The target is a YkgJ family cysteine cluster protein from Candidatus Verstraetearchaeota.

Target sequence: MKYLPWSKVSDWYCKTCGKCCKIFKVPLSFIEVNLLSKKFGFYCIEATTGSFYLKRINGKCIFQFNNLCSIHPFKPMACKLWPFSINEVPKYGEKNNAYFEYKGEVFYVYLNSYCDGIIPGKPSFRLVNKIIPELIELTRKPSKLYSNWEKLSFRIFSFHN

Starting binder sequence: MSDFFYKLKNMSPKELQKAVEELEKLLKSGSLEKYAKKMNPKLWKQFKEAYDYYNDKEDIQFILFLFLYVFSNN

The predicted pose of the binder on its target:
Amino acid sequence: MKYLPWSKVSDWYCKTCGKCCKIFKVPLSFIEVNLLSKKFGFYCIEATTGSFYLKRINGKCIFQFNNLCSIHPFKPMACKLWPFSINEVPKYGEKNNAYFEYKGEVFYVYLNSYCDGIIPGKPSFRLVNKIIPELIELTRKPSKLYSNWEKLSFRIFSFHN
Amino acid sequence: MSDFFYKLKNMSPKELQKAVEELEKLLKSGSLEKYAKKMNPKLWKQFKEAYDYYNDKEDIQFILFLFLYVFSNN
């Protein structure tokens, strides 16, 4: 799977292609597992080798419906970032081309080239000043995202009889 | 330890509750941290982050259950 540095990308728009739900094995934090389990039941979770993921059936996410995410308001962090990969190290090479400075901190930003919404070219104002900064902020303050999930919680699993 | 995890598959809700409570005691005594960090430091870090995030007893017990569950699947 090939990654492009942000400096080779003009812009990004979701084309509703559904590829993220088919090819992306979505990792979940323990907090996300708790929230999703409350809303949809623990059966939407898959545990492997010390990790939790969204359940997949026949090579695609259980929540995909007509190339769309049926749980859009409750999308995990990893899904909210797609197709972007935001790293503190140059994980996929091209260090100079992936270098992105935000509020005095250094990041290395890539896009998964499998996404149909990537527009190649010289970075636009929207990509540099809106999209990437908003995604970086999401990675830094995940607890705020989770609070909206908790207002309608339903505990499916209980340790008490 | 392998016997403990095998037993988890066959536990009733009451037995699971006791196992979660025992796991929390091991955590508070410091015994679990040393063992868990050695065996799977990434899993320990993810667990500890979630454990510290919650204050509600039911949420904390569920996080302990998740840790117990994933650790038994190794």

Every structure and every effect on binding described here is a computational prediction, not a measurement.

Trial 1 makes the binder mutation Tyr54Lys, and in silico the variant's affinity declines relative to the parent sequence, the best design so far. Tyr54 sits in the loop between helices 4 and 5, resting against the target's Ile31 and Asn34 and hydrogen bonding to the latter. With lysine, no reliable bound arrangement emerges. A flexible, charged chain is probably a poor substitute for a ring on this partly nonpolar surface, and tyrosine stays.

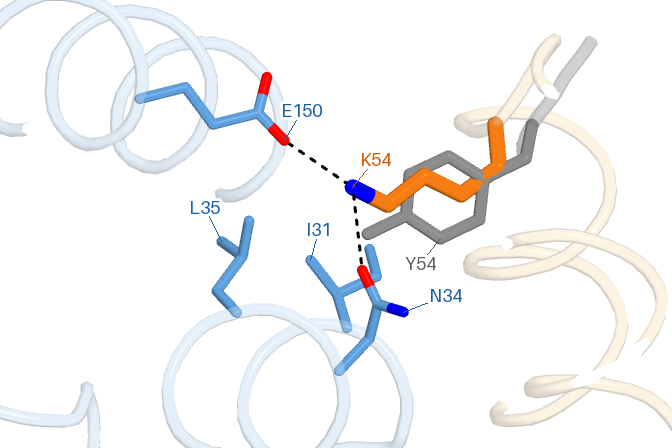
Tyr54Lys beside target Ile31, Asn34, Leu35 and Glu150, with the old side chain in gray, the new one in orange and target residues in blue. Here and below, any dashes link polar atoms that lie close in one sampled model; some don't hold up in repeat predictions, and the text doesn't count them.

If Phe62Trp+Leu66Phe+Phe67Gln is engineered into helix 5, as in trial 2, the target is predicted to find the binder a far looser partner. In the parent, Phe62 meets the target's Asn34, Ser37 and Phe157, Leu66 meets its Phe30, Val33, Phe42 and Phe52, and Phe67 also touches its Phe30. The variant cannot be placed with confidence. Crowding or the loss of a nonpolar contact could be responsible, but no single mutation can be blamed, and all are discarded.

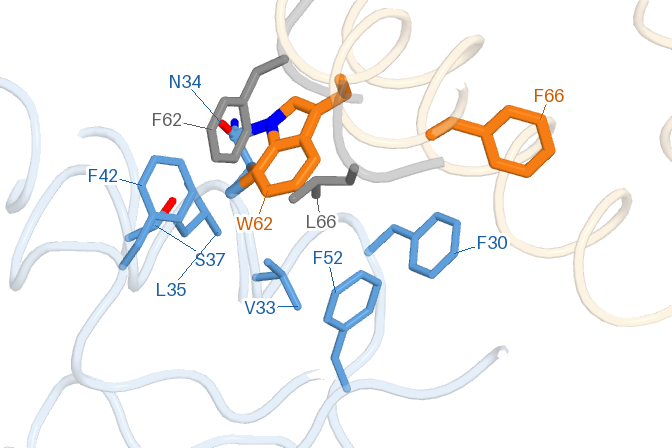
Leu66Phe and Phe62Trp with target Phe30, Val33, Asn34, Leu35, Ser37, Phe42 and Phe52.

In the Asn73Ser variant of trial 3, the modeled interaction with the target is essentially preserved. Near the end of helix 5, asparagine only grazes the target's Ala47, and serine only grazes its Thr49 and Gly50. Exchanging small polar residues at the rim seems to matter little, and the parent sequence is retained.

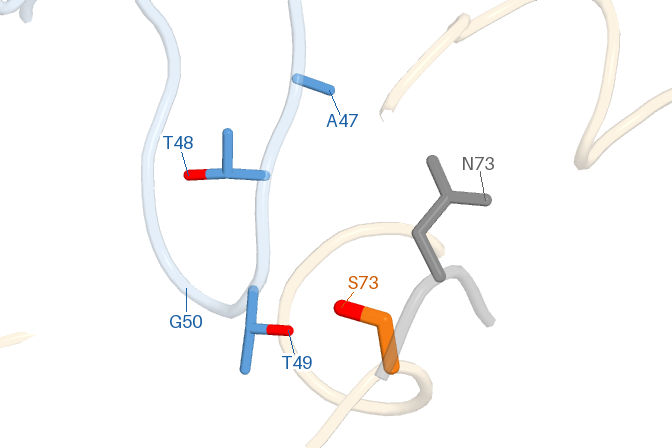
Asn73Ser with target Ala47, Thr48, Thr49 and Gly50.

Trial 4 introduces Tyr53Phe+Phe65Leu+Phe67Lys, which weakens predicted binding. On helix 4, Phe53 keeps tyrosine's contacts with the target's Ile31 and Ser143 and adds its Tyr146. On helix 5, however, Leu65 loses hold of the target's Phe157, and Lys67 merely brushes its Phe30. The binder also shifts position. The lost aromatic contacts plausibly outweigh the new one, and the set is dropped.

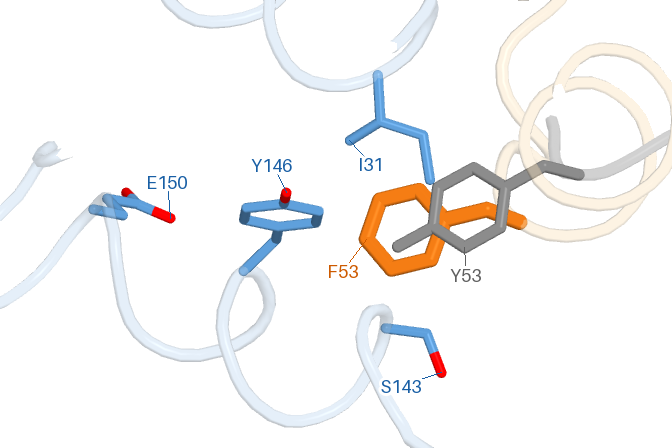
Tyr53Phe with target Ile31, Ser143, Tyr146 and Glu150.

After Phe62Leu+Phe65Gln+Phe67Tyr in trial 5, the binder is expected to bind about as before. Leu62 keeps the contact with the target's Asn34 and trades its Ser37 and Phe157 for Phe42. Gln65 finds no lasting partner, while Tyr67 still lies against the target's Phe30. As the binder resettles, its Phe5 reaches the target's Phe42. Gains and losses may cancel, which suggests that the target's Phe157 is dispensable. The parent sequence stands.

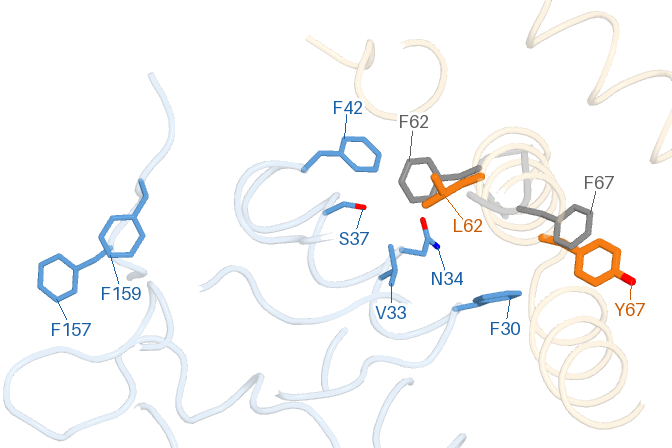
Phe62Leu and Phe67Tyr with target Phe30, Val33, Asn34, Ser37, Phe42, Phe157 and Phe159.

When Gln46Tyr+Ile63Gln+Phe67Ile is modeled in trial 6, the complex is greatly destabilized. All three original side chains, one on helix 4 and two on helix 5, press against the target's Phe30, and the variant has no dependable placement. Changing their size and polarity together probably spoils the pocket that the binder forms around this ring. None is kept.

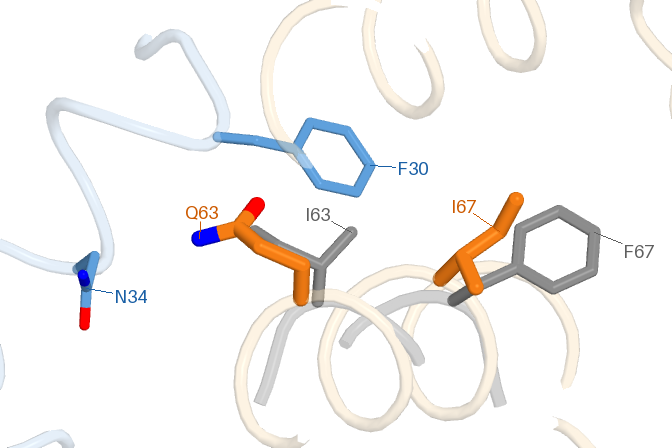
Ile63Gln and Phe67Ile with target Phe30 and Asn34.

Trial 7 tests Asn40Leu+Gln46Asp, and the computed affinity improves over the parent sequence. Loop residue 40 goes from skimming the target's Gly50 to having no steady partner. Asp46 keeps glutamine's contact with the target's Phe30, adds its Ser29, and hydrogen bonds to the Phe30 backbone. A short carboxylate is well suited to accepting a bond from an exposed amide at the start of a helix, where this target residue lies. The binder shifts, bringing its Tyr53 to the target's Tyr146 and the Ser147 backbone, and its Asn73 to the target's Thr49. Asp46 looks the likelier contributor, though it is not tested alone. Both mutations enter the parent sequence.

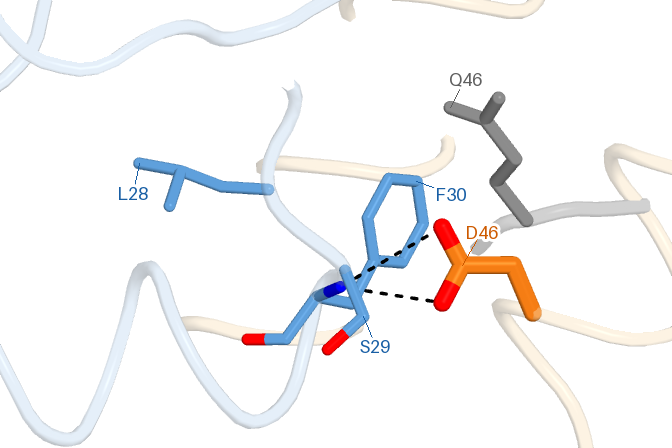
Gln46Asp with target Leu28, Ser29 and Phe30.

If Tyr54Phe is built into this new parent, as in trial 8, the target is predicted to find it a tighter partner. Removing the hydroxyl sacrifices hydrogen bonds to the target's Asn34 and Ile31 backbone. Yet the ring still lies against both residues and now reaches the target's Leu35, while the binder's Tyr53 gains packing against the target's Glu150. Together with the lysine result, this suggests that position 54 benefits more from a nonpolar ring than from polar bonding. Phe54 is carried forward.

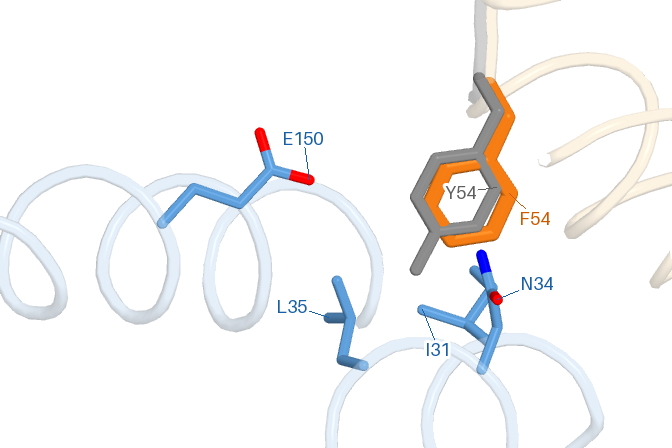
Tyr54Phe with target Ile31, Asn34, Leu35 and Glu150.

In the Asp46Gln+Ala50Glu variant of trial 9, the predicted interaction is severely weakened. The first mutation removes the aspartate that bonds to the target's Phe30 backbone. The second puts a larger, charged group where alanine fits against the target's Phe30 and Ile31. No credible complex results. Since the starting binder docks with Gln46, Glu50 is the stronger suspect, although the two are not separated. The parent keeps Asp46 and Ala50.

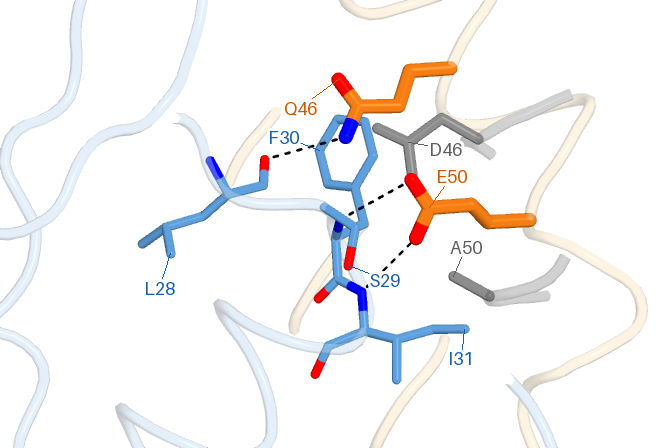
Ala50Glu and Asp46Gln with target Leu28, Ser29, Phe30 and Ile31.

Trial 10 combines Phe47Asn+Asp59Ala, which sharply weakens computed binding. In the parent, Phe47 on helix 4 leans on the target's Phe30, while Asp59 on helix 5 hydrogen bonds to its Asn34 and forms a salt bridge with its Lys38. The variant thus gives up both an aromatic ring and a charged anchor, and its position on the target becomes uncertain. It is set aside.

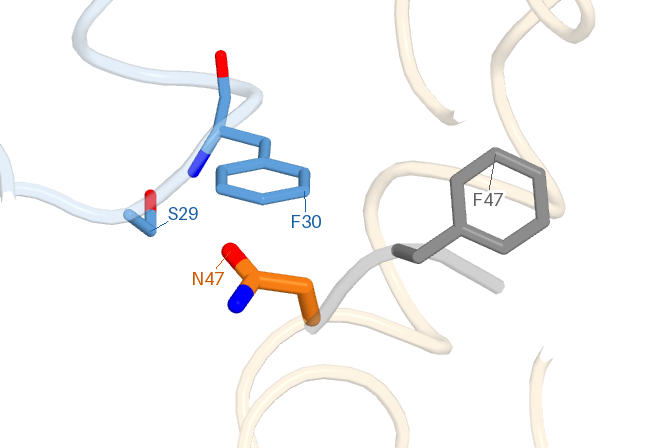
Phe47Asn with target Ser29 and Phe30, the variant laid onto the earlier design's pose.

After Asp59Ala alone, in trial 11, the binder is expected to bind more loosely. Alanine can neither pair with the target's Lys38 nor accept a hydrogen bond from its Asn34, which it now scarcely reaches. These polar links therefore appear useful, and Asp59 stays. The decline is smaller than in trial 10, implying that Phe47Asn does additional harm there.

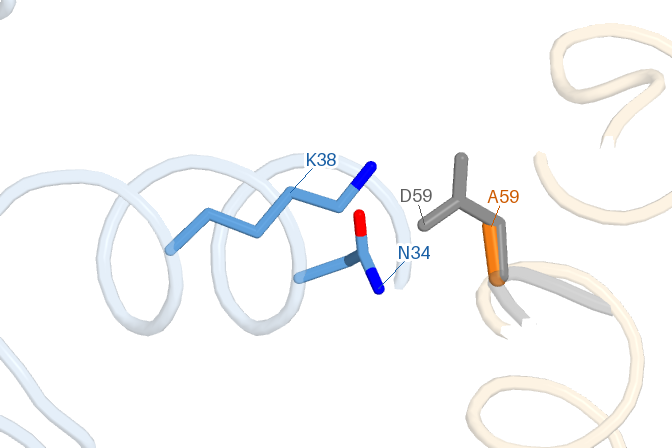
Asp59Ala with target Asn34 and Lys38.

When Phe47Val+Glu49Met+Tyr53Trp is modeled on helix 4 in trial 12, the complex is destabilized. Val47 still touches the target's Phe30, and Met49 settles against its Ile31 and Pro142, which glutamate hardly reaches. Trp53 contacts the target's Ile31, Ser143, Tyr146 and Ser147, but loses its Glu150 and tyrosine's hydrogen bonds. The binder's Ala50 also parts from the target's Ile31. A smaller residue at 47 or a bulkier ring at 53 may fit less well, but the contacts do not settle the cause. The parent is unchanged.

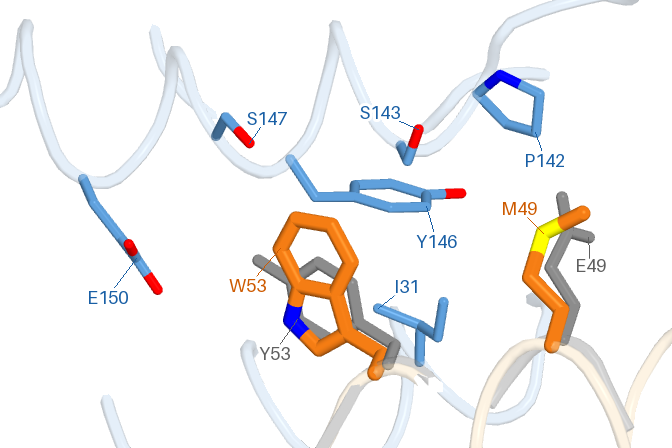
Tyr53Trp and Glu49Met with target Ile31, Pro142, Ser143, Tyr146, Ser147 and Glu150.

Trial 13 examines Leu43Gly+Phe54Leu+Tyr69Arg, and in silico the affinity falls far below that of the parent sequence. Gly43 on helix 4 all but loses the target's Phe30. Leu54 gives up the target's Ile31 and Leu35 and only grazes its Asn34. On helix 5, Tyr69 lies against the target's Ala47, Thr48 and Phe52 and bonds to the Thr48 backbone, whereas Arg69 just brushes its Thr49. The binder's Asp59 gains packing with the target's Asn34 and Lys38, but its Ile63 leaves the target's Phe30. Such widespread loss of nonpolar contact probably explains the drop, and the mutations are discarded.

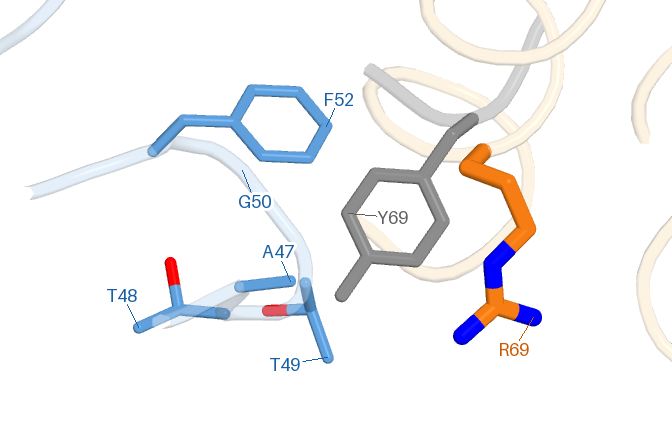
Tyr69Arg with target Ala47, Thr48, Thr49, Gly50 and Phe52.

If Val20Ala+Tyr53Phe+Leu66Phe is introduced, as in trial 14, the target is predicted to find the binder a tighter partner. Position 20, on helix 2, has no steady contact with the target in either form. Phe53 forfeits tyrosine's hydrogen bonds but lies against the target's Ile31, Ser143, Tyr146, Ser147 and Glu150. Phe66 keeps leucine's contacts with the target's Phe30, Val33 and Phe52 and adds its Asn34. Elsewhere, the binder's Ser2 and Phe4 engage the target's Ala47, with Ser2 bonding to its backbone. The binder's Ala50 loses the target's Ile31, and its Phe62 loses the target's Val33 and Asn34.

Fuller nonpolar packing may account for the gain, but no mutation is isolated. Leu66Phe and Tyr53Phe also appear in the unfavorable combinations of trials 2 and 4, so the surrounding sequence evidently matters. All three mutations join the parent.

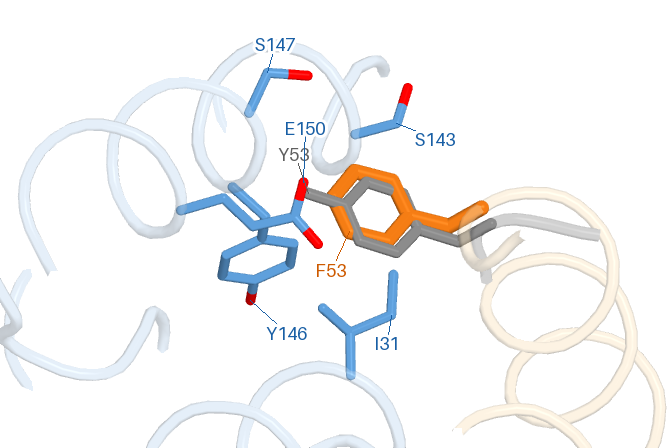
Tyr53Phe with target Ile31, Ser143, Tyr146, Ser147 and Glu150.

In the Met1Ile+Asp46Thr+Val70His variant of trial 15, the modeled interaction is greatly weakened. In the parent, the N-terminal Met1 touches the target's Phe42, Asp46 bonds to its Phe30 backbone, and Val70 on helix 5 nestles among its Phe30, Gly50 and Phe52. The variant has no trustworthy docking position. Losing the carboxylate and forcing a polar ring into valine's space are both plausible causes. The parent is kept.

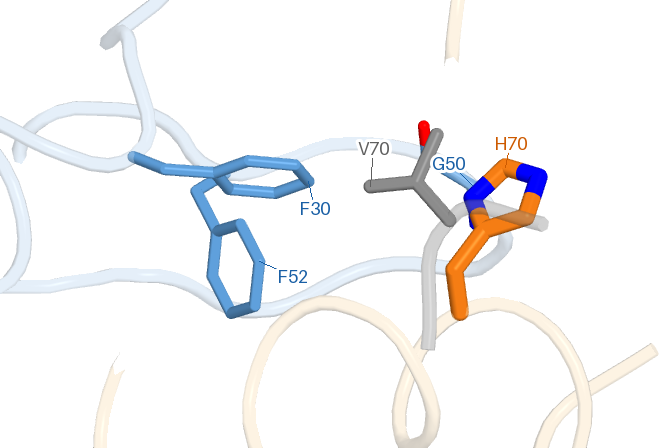
Val70His with target Phe30, Gly50 and Phe52.

Trial 16 pairs Leu43Met+Phe47Asn, which strongly weakens predicted binding. Leu43 and Phe47, a turn apart on helix 4, both contact the target's Phe30, and the variant cannot be positioned reliably. Methionine is a fairly conservative replacement, so suspicion falls mainly on the polar Asn47, in keeping with trials 10 and 11. Neither mutation is adopted.

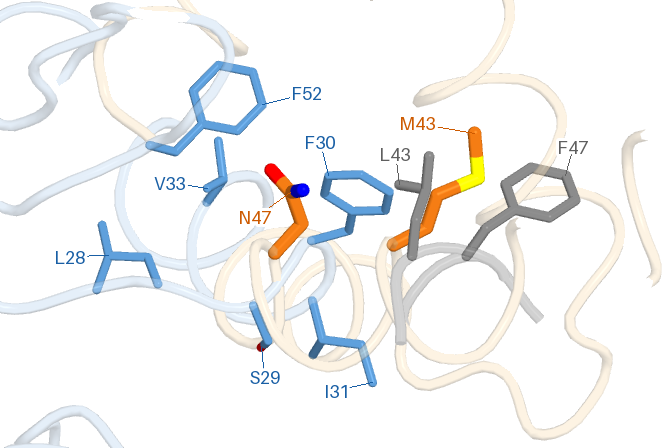
Phe47Asn and Leu43Met with target Leu28, Ser29, Phe30, Ile31, Val33 and Phe52, the variant laid onto the earlier design's pose.

After Leu43Phe+Phe66His in trial 17, the binder is expected to bind far more loosely. Leu43 borders the target's Phe30, and Phe66 lies among its Phe30, Val33, Asn34 and Phe52. No convincing complex forms. Histidine brings polar nitrogens to a largely nonpolar patch, and a ring at 43 may crowd the pocket, so either could contribute. The parent sequence remains.

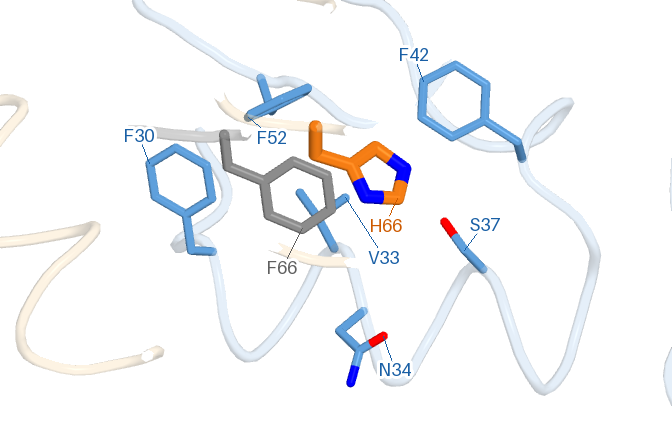
Phe66His with target Phe30, Val33, Asn34, Ser37, Phe42 and Phe52.

The best design overall is the one from trial 14, carrying Val20Ala+Asn40Leu+Gln46Asp+Tyr53Phe+Tyr54Phe+Leu66Phe. Its interface is modeled with confidence, and it is predicted to bind far better than the starting binder.

Final binder sequence: MSDFFYKLKNMSPKELQKAAEELEKLLKSGSLEKYAKKMLPKLWKDFKEAYDFFNDKEDIQFILFFFLYVFSNN

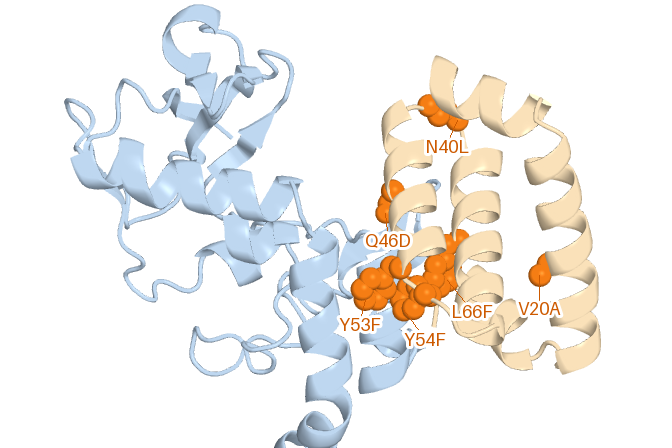
The whole final complex, with the target in pale blue, the binder in pale orange and the side chains that differ from the start as orange spheres.

The predictions favor a binder that encloses the target's Phe30 in a nonpolar pocket, formed here by Leu43, Phe47, Ala50, Ile63, Phe66 and Val70. They also favor phenylalanines at binder positions 53 and 54, covering the target's Ile31, Leu35 and the helix around Tyr146, with the clearest evidence at 54. On the other flank, the binder's Phe4, Phe5 and Tyr69 cover the target's Ala47 and Phe52, and Phe5 and Phe62 meet its Phe42. The preferred polar anchors are Asp59, facing the target's Asn34 and Lys38, and probably Asp46, at its Phe30 backbone. Binder position 73 tolerates either asparagine or serine.

The predictions argue against lysine at binder position 54 and against removing the carboxylate at 59. With less certainty, because the mutations come in groups, they discourage polar or charged side chains at 47, 50, 63, 66 and 70, large size changes at 43, and arginine in place of Tyr69. Overall, they favor closely fitted nonpolar surfaces, with charged groups placed where the target offers a specific partner.